Engineer: The target is ferroxidase from Rhabditida.

Target sequence: MCSAVTQNEYEKAAEDTLERLSDYLDSLPERVEVSADYDVVNAMGVLTVVVSKQVGTYVINKQSPNRQLWLSSPVSGPKRYDLVDHRWIYNHDDEALDSLLTREFRKIFGSDKIDFRDHV

Starting minibinder sequence: EIYTIRVIATVTDESGAEREVTFEFYDSFGALLASETITLDGEPVEVDVNIEVDADDLIVWVLVFTDDGDYNMFKFRPADIEDETKTLTVFVN

Folding the sequences together gives this model.
């Protein structure tokens, strides 16, 4: 039974999520055409993805004291995610971070080749 | 390596209702840098607060929430600030 996430569990999950996201986003040009401005930086607990000048920039940041990941999406705005059963969940609508990113990136690039499910 | 940024936020309440608004400022390491609570009664209010940021901070998050449940977030990069002052315009509804 897991009723609460420990700080150690959070730290590992958050770091693993940022690393997997960074790896997948770095590989995105293999699947879709990207802007010349496309850039991914993962440093000091902050993952920044510049999609294009027109779309803008995604930011995902570890917020360790709150045991959360904080998202700034240029499409849907800011959200704070809790770790629930090994997934990052936005508690206002219960949508997982991987689902939101999949939906938004597919719309941005016009491609169903993008799937974040196993990369968050 | 720690320096001060003055944050000036103009808060507008489109509802006209009297309510409390709380600002919380967090750095990219998760530290609470400052917290302010103000009362709105239909006229814009200015929040003026100093925060101390580390030169290594990449992002400052600004959370704005009301006592009746409205909620918003903003962010800025300390590196983008000229003259050590950040100005914001915030709507609550």
């Amino acid at each position: 039974m897991c009723s609460a996430v420990t700080q150690n569990e959070y730290e590992k999950a958050a770091e693993d999520t940022l690393e997997r996201l960074s790896d997948y986003l770095d590989s995105l040009p293999e699947r879709v055409e990207v802007s010349a401005d496309y850039d991914v930086v993962n440093a000091m607990g902050v993952l920044t993805v510049v999609v294009s000048k027109q779309v803008g920039t995604y930011v995902i940041n570890k917020q360790s004291p709150n045991r959360q990941l904080w998202l700034s999406s240029p499409v849907s705005g800011p959200k704070r995610y809790d770790l629930v059963d090994h997934r990052w969940i936005y508690n206002h609508d219960d949508e997982a971070l991987d689902s939101l990113l999949t939906r938004e990136f597919r719309k941005i690039f016009g491609s169903d080749k993008i799937d974040f499910r196993d990369h968050v | 390596e720690i320096y001060t940024i003055r944050v000036i936020a103009t808060v507008t309440d489109e509802s006209g209702a009297e309510r409390e608004v709380t600002f919380e400022f967090y750095d990219s390491f998760g530290a609470l840098l400052a917290s302010e609570t103000i009362t709105l009664d239909g006229e814009p209010v200015e929040v003026d607060v100093n925060i101390e940021v580390d030169a290594d901070d990449l992002i400052v998050w600004v959370l704005v929430f009301t006592d009746d449940g409205d909620y918003n977030m903003f962010k800025f990069r300390p590196a983008d600030i000229e003259d050590e002052t950040k100005t914001l315009t915030v709507f609550v509804n």

Analyst: All the structures and changes in binding discussed here are predictions, not measurements.

Engineer: What does K75W, on the binder's sixth strand, do?

Analyst: Predicted binding is improved, and this variant becomes the running best. The lysine lies against target Val59 and hydrogen-bonds to target Ser72. Tryptophan does both and also reaches target Thr57. Nearby, binder Leu58 gains contact with target Ala43 and Met44, and binder Ile59 with target Asn61. An uncharged side chain here may let that neighbouring loop settle closer.

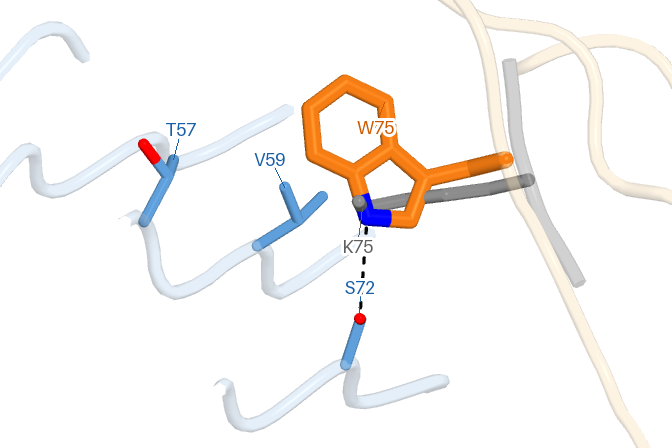
K75W, with the old side chain in gray, the new one in orange, and target Thr57, Val59 and Ser72 in blue. The close-ups each come from a single predicted structure, whose polar contacts are dashed; the description keeps to bonds found in a majority of the models.

Engineer: With Trp75 carried forward, what about D27I on the second strand?

Analyst: Predicted binding is much weaker. Binder Asp27 makes a backbone hydrogen bond to target Gln63, whereas the isoleucine variant cannot be placed reliably on the target. Isoleucine could in principle make the same backbone bond, so the cause is unclear.

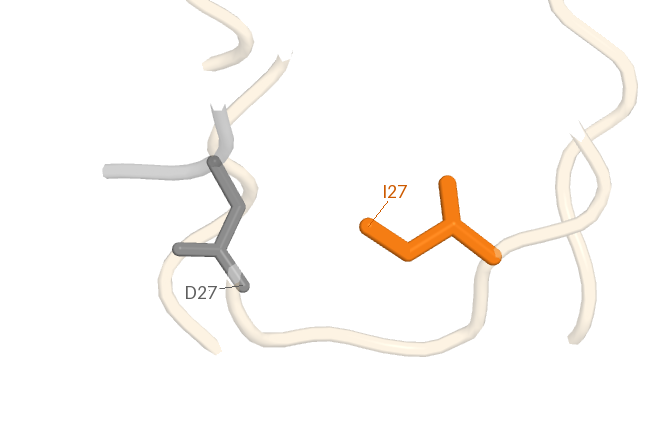
D27I laid onto the earlier design's pose, with no target residue near enough to draw.

Engineer: How do the loop mutations S28Y and R77Q fare together?

Analyst: The pair is predicted to be very harmful. Binder Ser28 has a backbone hydrogen bond to target Asn61, which tyrosine gives up while leaning on target Met44 and Val46. Binder Arg77 only grazes target Thr48, and glutamine finds no lasting partner. The bulky ring may displace its loop, though the two mutations' effects can't be separated.

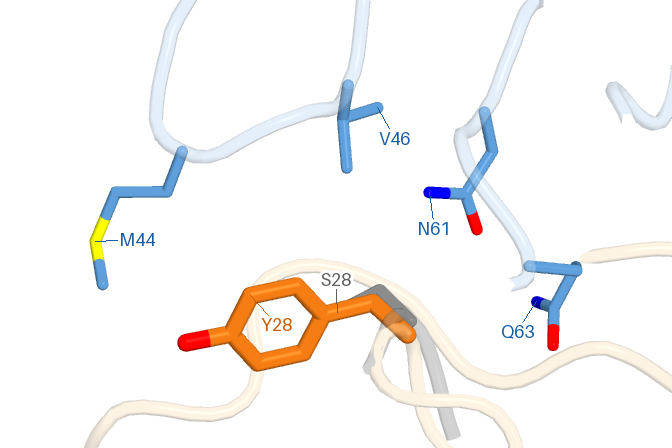
S28Y with target Met44, Val46, Asn61 and Gln63.

Engineer: And G30L, in the loop after the second strand?

Analyst: It sharply reduces predicted binding. Binder Gly30 sits at the fringe of target Gln63 and Pro65, and with leucine there is no dependable bound arrangement. Glycine takes little room and allows unusual backbone angles, and the loop may need either property.

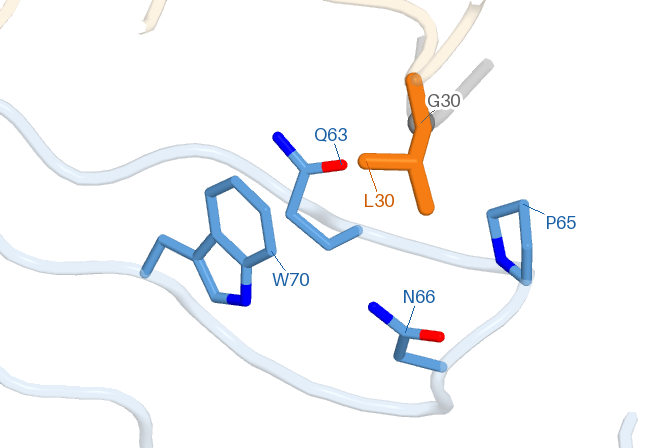
G30L with target Gln63, Pro65, Asn66 and Trp70.

Engineer: What happens with W61F on the fifth strand?

Analyst: Predicted binding is far weaker. Binder Trp61 is central, touching target Val59, Asn61, Trp70, Leu71 and Ser72 and hydrogen-bonding to that asparagine. With phenylalanine, the binder's placement becomes uncertain. The replacement is smaller and lacks the ring NH, which suggests that being aromatic is not enough.

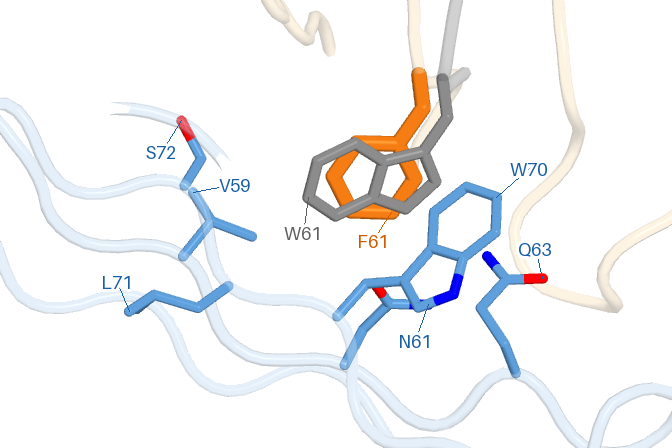
W61F amid target Val59, Asn61, Trp70, Leu71 and Ser72.

Engineer: What does D27L give?

Analyst: A large reduction in predicted binding. Binder Leu27 keeps the aspartate's backbone hydrogen bond to target Gln63, so the contacts don't account for the loss. Aspartate's charge, or its influence on the adjoining loop, might matter.

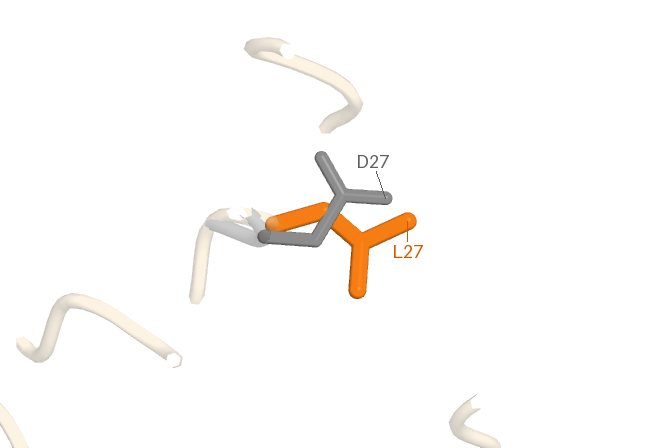
D27L, with no target residue close enough to show.

Engineer: How about L58I, in the loop before the fifth strand?

Analyst: Predicted binding is essentially unchanged, and the running best keeps Leu58. Both side chains rest on target Ala43, Met44 and Val46. This nonpolar patch seems to accept either branching pattern at the same size.

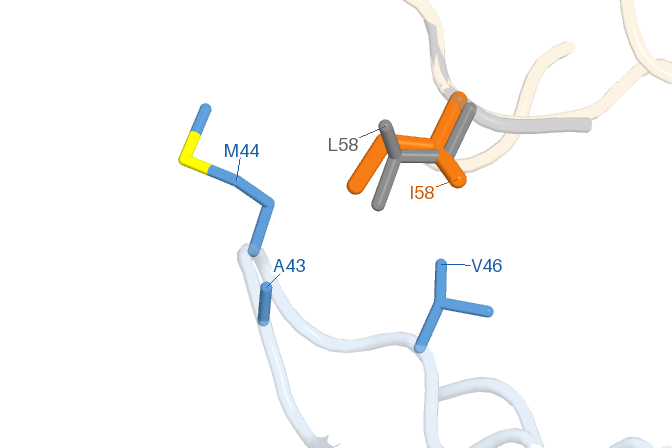
L58I beside target Ala43, Met44 and Val46.

Engineer: Suppose L63I on the fifth strand is combined with W75T.

Analyst: Predicted binding becomes much weaker. Binder position 63 meets target Trp70 with either residue. Binder Thr75, however, loses tryptophan's packing against target Thr57 and Val59 and its hydrogen bond to Ser72, merely brushing target Ser72 and Pro78. Binder Leu58 also comes away from its nonpolar patch. That wider loosening may explain the result, but neither mutation can be blamed alone.

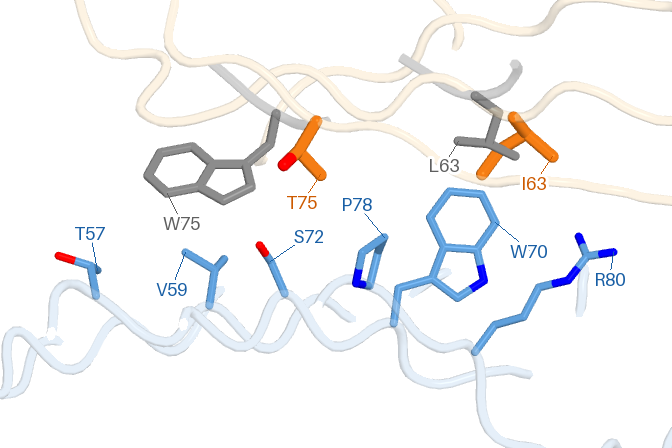
W75T and L63I with target Thr57, Val59, Trp70, Ser72, Pro78 and Arg80.

Engineer: What is the outcome for D27P?

Analyst: It is predicted to be highly harmful. The backbone hydrogen bond to target Gln63 survives again, leaving no explanation in the contacts. Isoleucine, leucine and proline all remove a charged, polar side chain, so binder Asp27 probably contributes something beyond that bond.

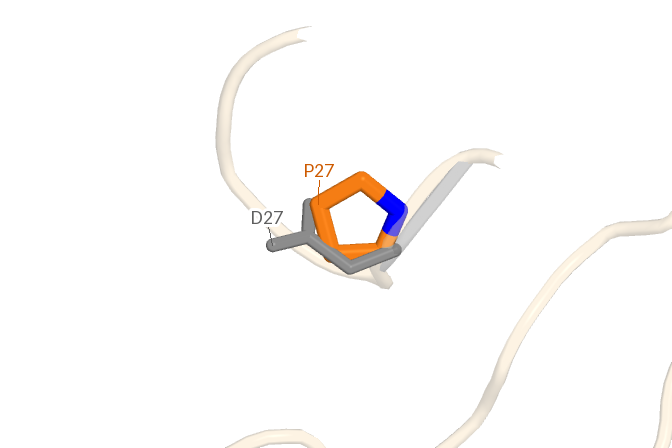
D27P, with no target residue within drawing range.

Engineer: And F29E in the loop, together with M73I on the sixth strand?

Analyst: Predicted binding is greatly reduced. Binder Phe29 lightly touches target Met44, Ser64 and Pro65, and glutamate keeps only the faint contact with the latter two. Binder Met73 spans target Trp70, Pro78 and Arg80, while isoleucine reaches just the proline. Lost packing is a plausible cause, although the new charge could contribute too.

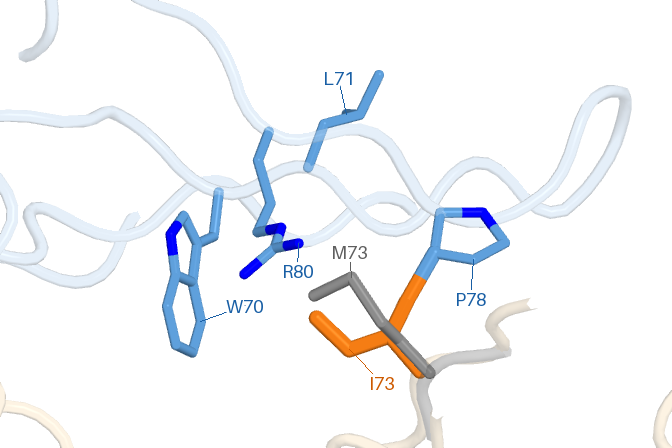
M73I with target Trp70, Leu71, Pro78 and Arg80.

Engineer: What about pairing L58A with W61F?

Analyst: Predicted binding is far weaker. The mutations shrink binder Leu58, which covers target Ala43, Met44 and Val46, and binder Trp61, which covers the area around target Asn61 and Trp70. No trustworthy complex emerges. W61F does similar damage by itself, so this says little about the alanine.

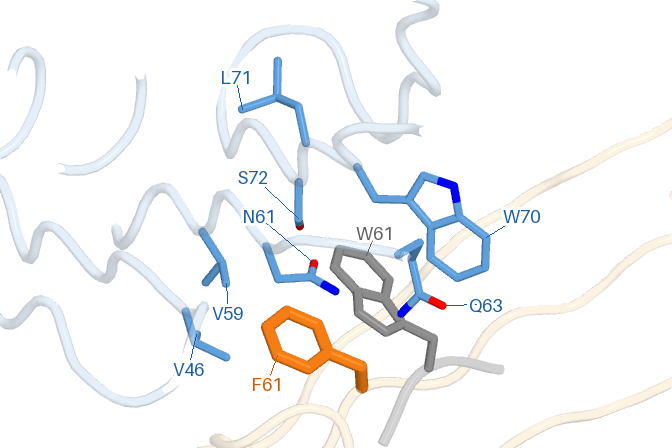
W61F with target Val46, Val59, Asn61, Trp70, Leu71 and Ser72.

Engineer: How does the loop mutation I59M compare with the running best?

Analyst: Its predicted binding is weaker. Binder Ile59 sits against target Val46 and Asn61. Methionine keeps the first contact but trades the asparagine for target Val59. Both residues are hydrophobic, so the compact, branched shape of isoleucine may simply fit better than a flexible chain.

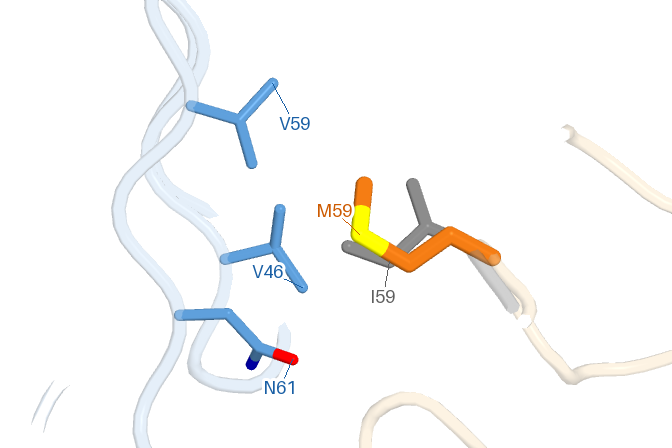
I59M beside target Val46, Val59 and Asn61.

Engineer: What comes of S28W?

Analyst: A steep reduction in predicted binding. Tryptophan retains serine's backbone hydrogen bond to target Asn61 and adds packing against target Met44 and Val46, so the contacts alone don't explain it. As with tyrosine, a large ring may strain this loop even while touching more of the target.

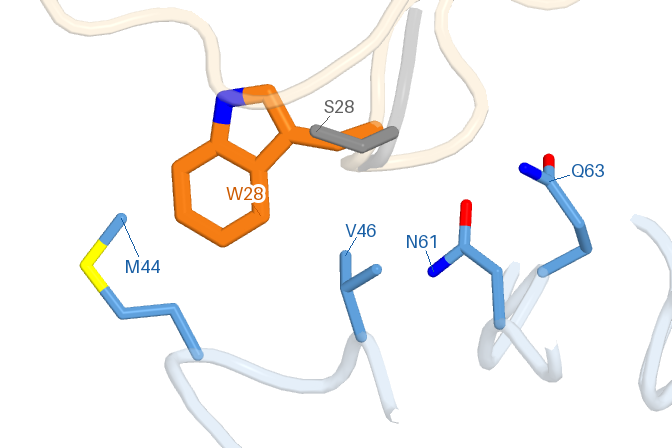
S28W with target Met44, Val46, Asn61 and Gln63.

Engineer: And M73I on its own?

Analyst: That mutation is predicted to be very harmful. Isoleucine again holds target Pro78 but loses target Trp70 and Arg80. Methionine's longer, unbranched chain probably supplies the reach to lie along both the aromatic ring and the arginine. M73I is therefore enough for a large loss, which leaves the effect of F29E unresolved.

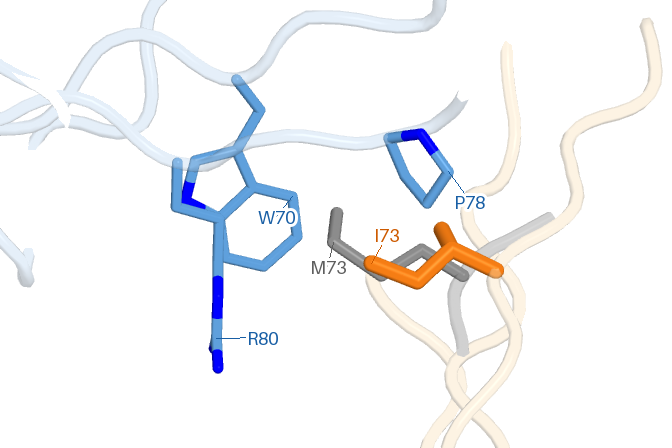
M73I beside target Trp70, Pro78 and Arg80.

Engineer: What does W61H do?

Analyst: Predicted binding is much weaker. Tryptophan's hydrogen bond to target Asn61 and its packing across target Val59, Trp70, Leu71 and Ser72 give way to an ill-defined complex. Histidine can offer a ring NH, but it is smaller and more polar. Taken with phenylalanine, this suggests the site needs the whole indole ring.

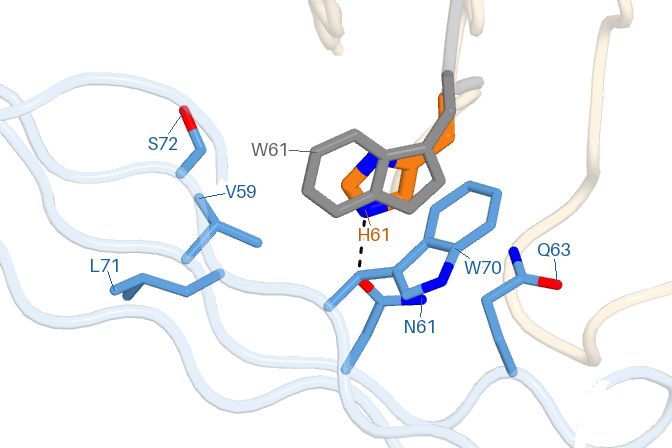
W61H amid target Val59, Asn61, Trp70, Leu71 and Ser72.

Engineer: How does a variant with S28G and I59K do?

Analyst: Predicted binding is severely reduced. In the running best, binder Ser28 and Ile59 both engage target Asn61, and the isoleucine also covers target Val46. The variant has no convincing position on the target. Glycine may loosen its loop, and lysine may bring charge against a nonpolar surface, but either could be responsible.

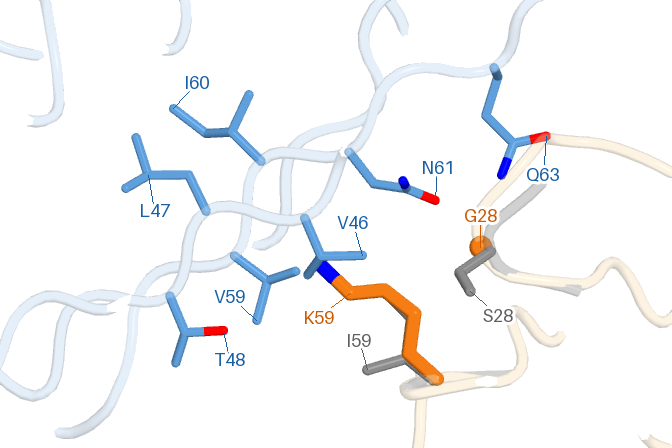
I59K and S28G laid onto the earlier design's pose, with target residues including Val46, Thr48, Val59, Asn61 and Gln63.

Engineer: How about S28N with W75V?

Analyst: Predicted binding is stronger, and both mutations enter the running best. Binder Asn28 keeps the backbone hydrogen bond to target Asn61, adds a hydrogen bond to the backbone of target Met44, and rests against target Val46. Binder Val75 gives up tryptophan's packing and hydrogen bond, only skimming target Ser72, and binder Trp61 loses touch with target Val59. The asparagine's new contacts may outweigh those losses, but neither mutation appears alone, so the credit belongs to the pair.

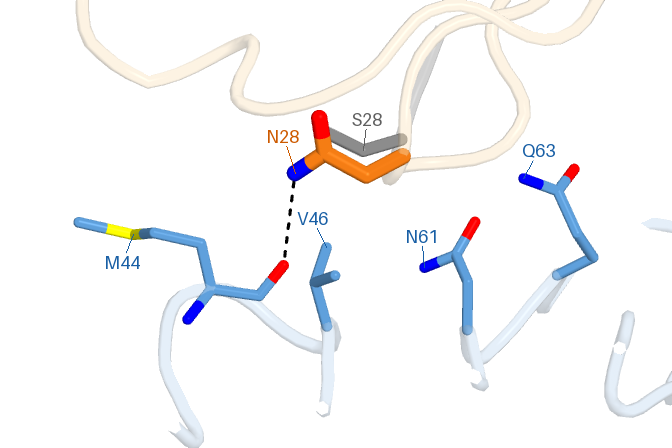
S28N with target Met44, Val46, Asn61 and Gln63.

Engineer: From that design, what about N28Q plus F65Y on the fifth strand?

Analyst: The combination is predicted to be harmful. Glutamine preserves the contacts with target Val46 and Asn61 but loses the hydrogen bond to the backbone of target Met44. Binder position 65 stays at the edge of target Arg80, while binder Tyr71 gains packing and a hydrogen bond with that arginine. Glutamine's extra carbon may misplace its amide, though F65Y could share the blame.

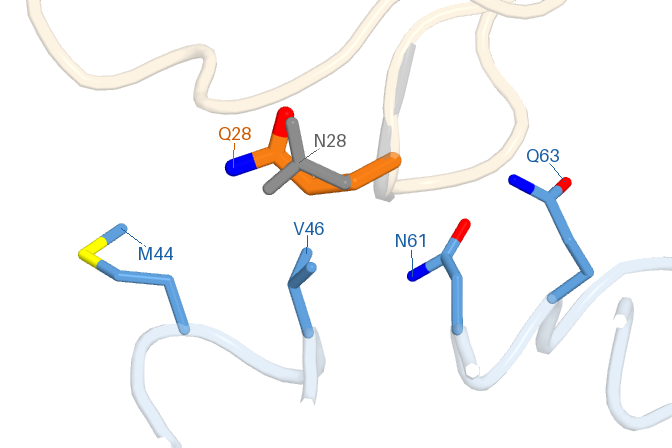
N28Q with target Met44, Val46, Asn61 and Gln63.

Engineer: And F29L with M73L?

Analyst: Predicted binding is much weaker. Binder Phe29 lies against target Met44 in the running best, whereas leucine only grazes target Pro65. Binder Leu73 keeps methionine's contacts with target Trp70 and Pro78 but misses Arg80, and binder Leu63 separates from target Trp70. Both replacements are hydrophobic, so shape and reach probably matter, though their shares of the loss are unknown.

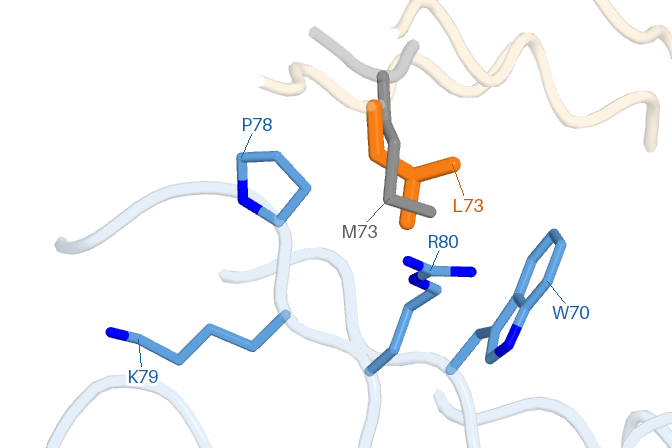
M73L with target Trp70, Pro78, Lys79 and Arg80.

Engineer: Which design is best overall?

Analyst: The one from the S28N and W75V variant, which differs from the start by S28N and K75V. Its predicted binding is much stronger than the starting design's, and its interface is modelled with confidence.

Final sequence: EIYTIRVIATVTDESGAEREVTFEFYDNFGALLASETITLDGEPVEVDVNIEVDADDLIVWVLVFTDDGDYNMFVFRPADIEDETKTLTVFVN

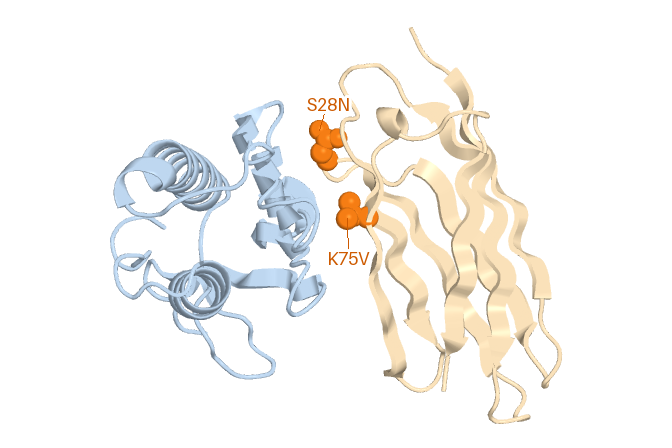
The whole final complex, with the target in pale blue, the binder in pale orange, and the side chains that differ from the start as orange spheres.

Engineer: So what does this target want from a binder?

Analyst: The predictions favor closely fitted nonpolar packing around target Trp70, supplied by binder Tyr26, Trp61, Leu63 and Met73. The clearest preferences are tryptophan at binder position 61, with its broad ring and hydrogen bond to target Asn61, and methionine at 73, which spans target Trp70, Pro78 and Arg80. Toward target Ala43, Met44 and Val46, they favor branched hydrophobic residues in the binder: leucine or isoleucine at 58 and isoleucine at 59.

Where the binder's second strand runs into its loop, the favored residues are Asp27, Asn28, Phe29 and Gly30. They provide hydrogen bonds to target Gln63, Asn61 and the Met44 backbone, with the phenylalanine against that methionine. The support for binder Asn28 comes paired with Val75, and in that pairing position 75 needs little contact.

In the binder, the predictions argue against nonpolar replacements at 27, large rings at 28, bulk at 30, smaller rings at 61 and shorter, branched chains at 73. Throughout, they favor a side chain of matching shape and polarity over one that merely touches more of the target.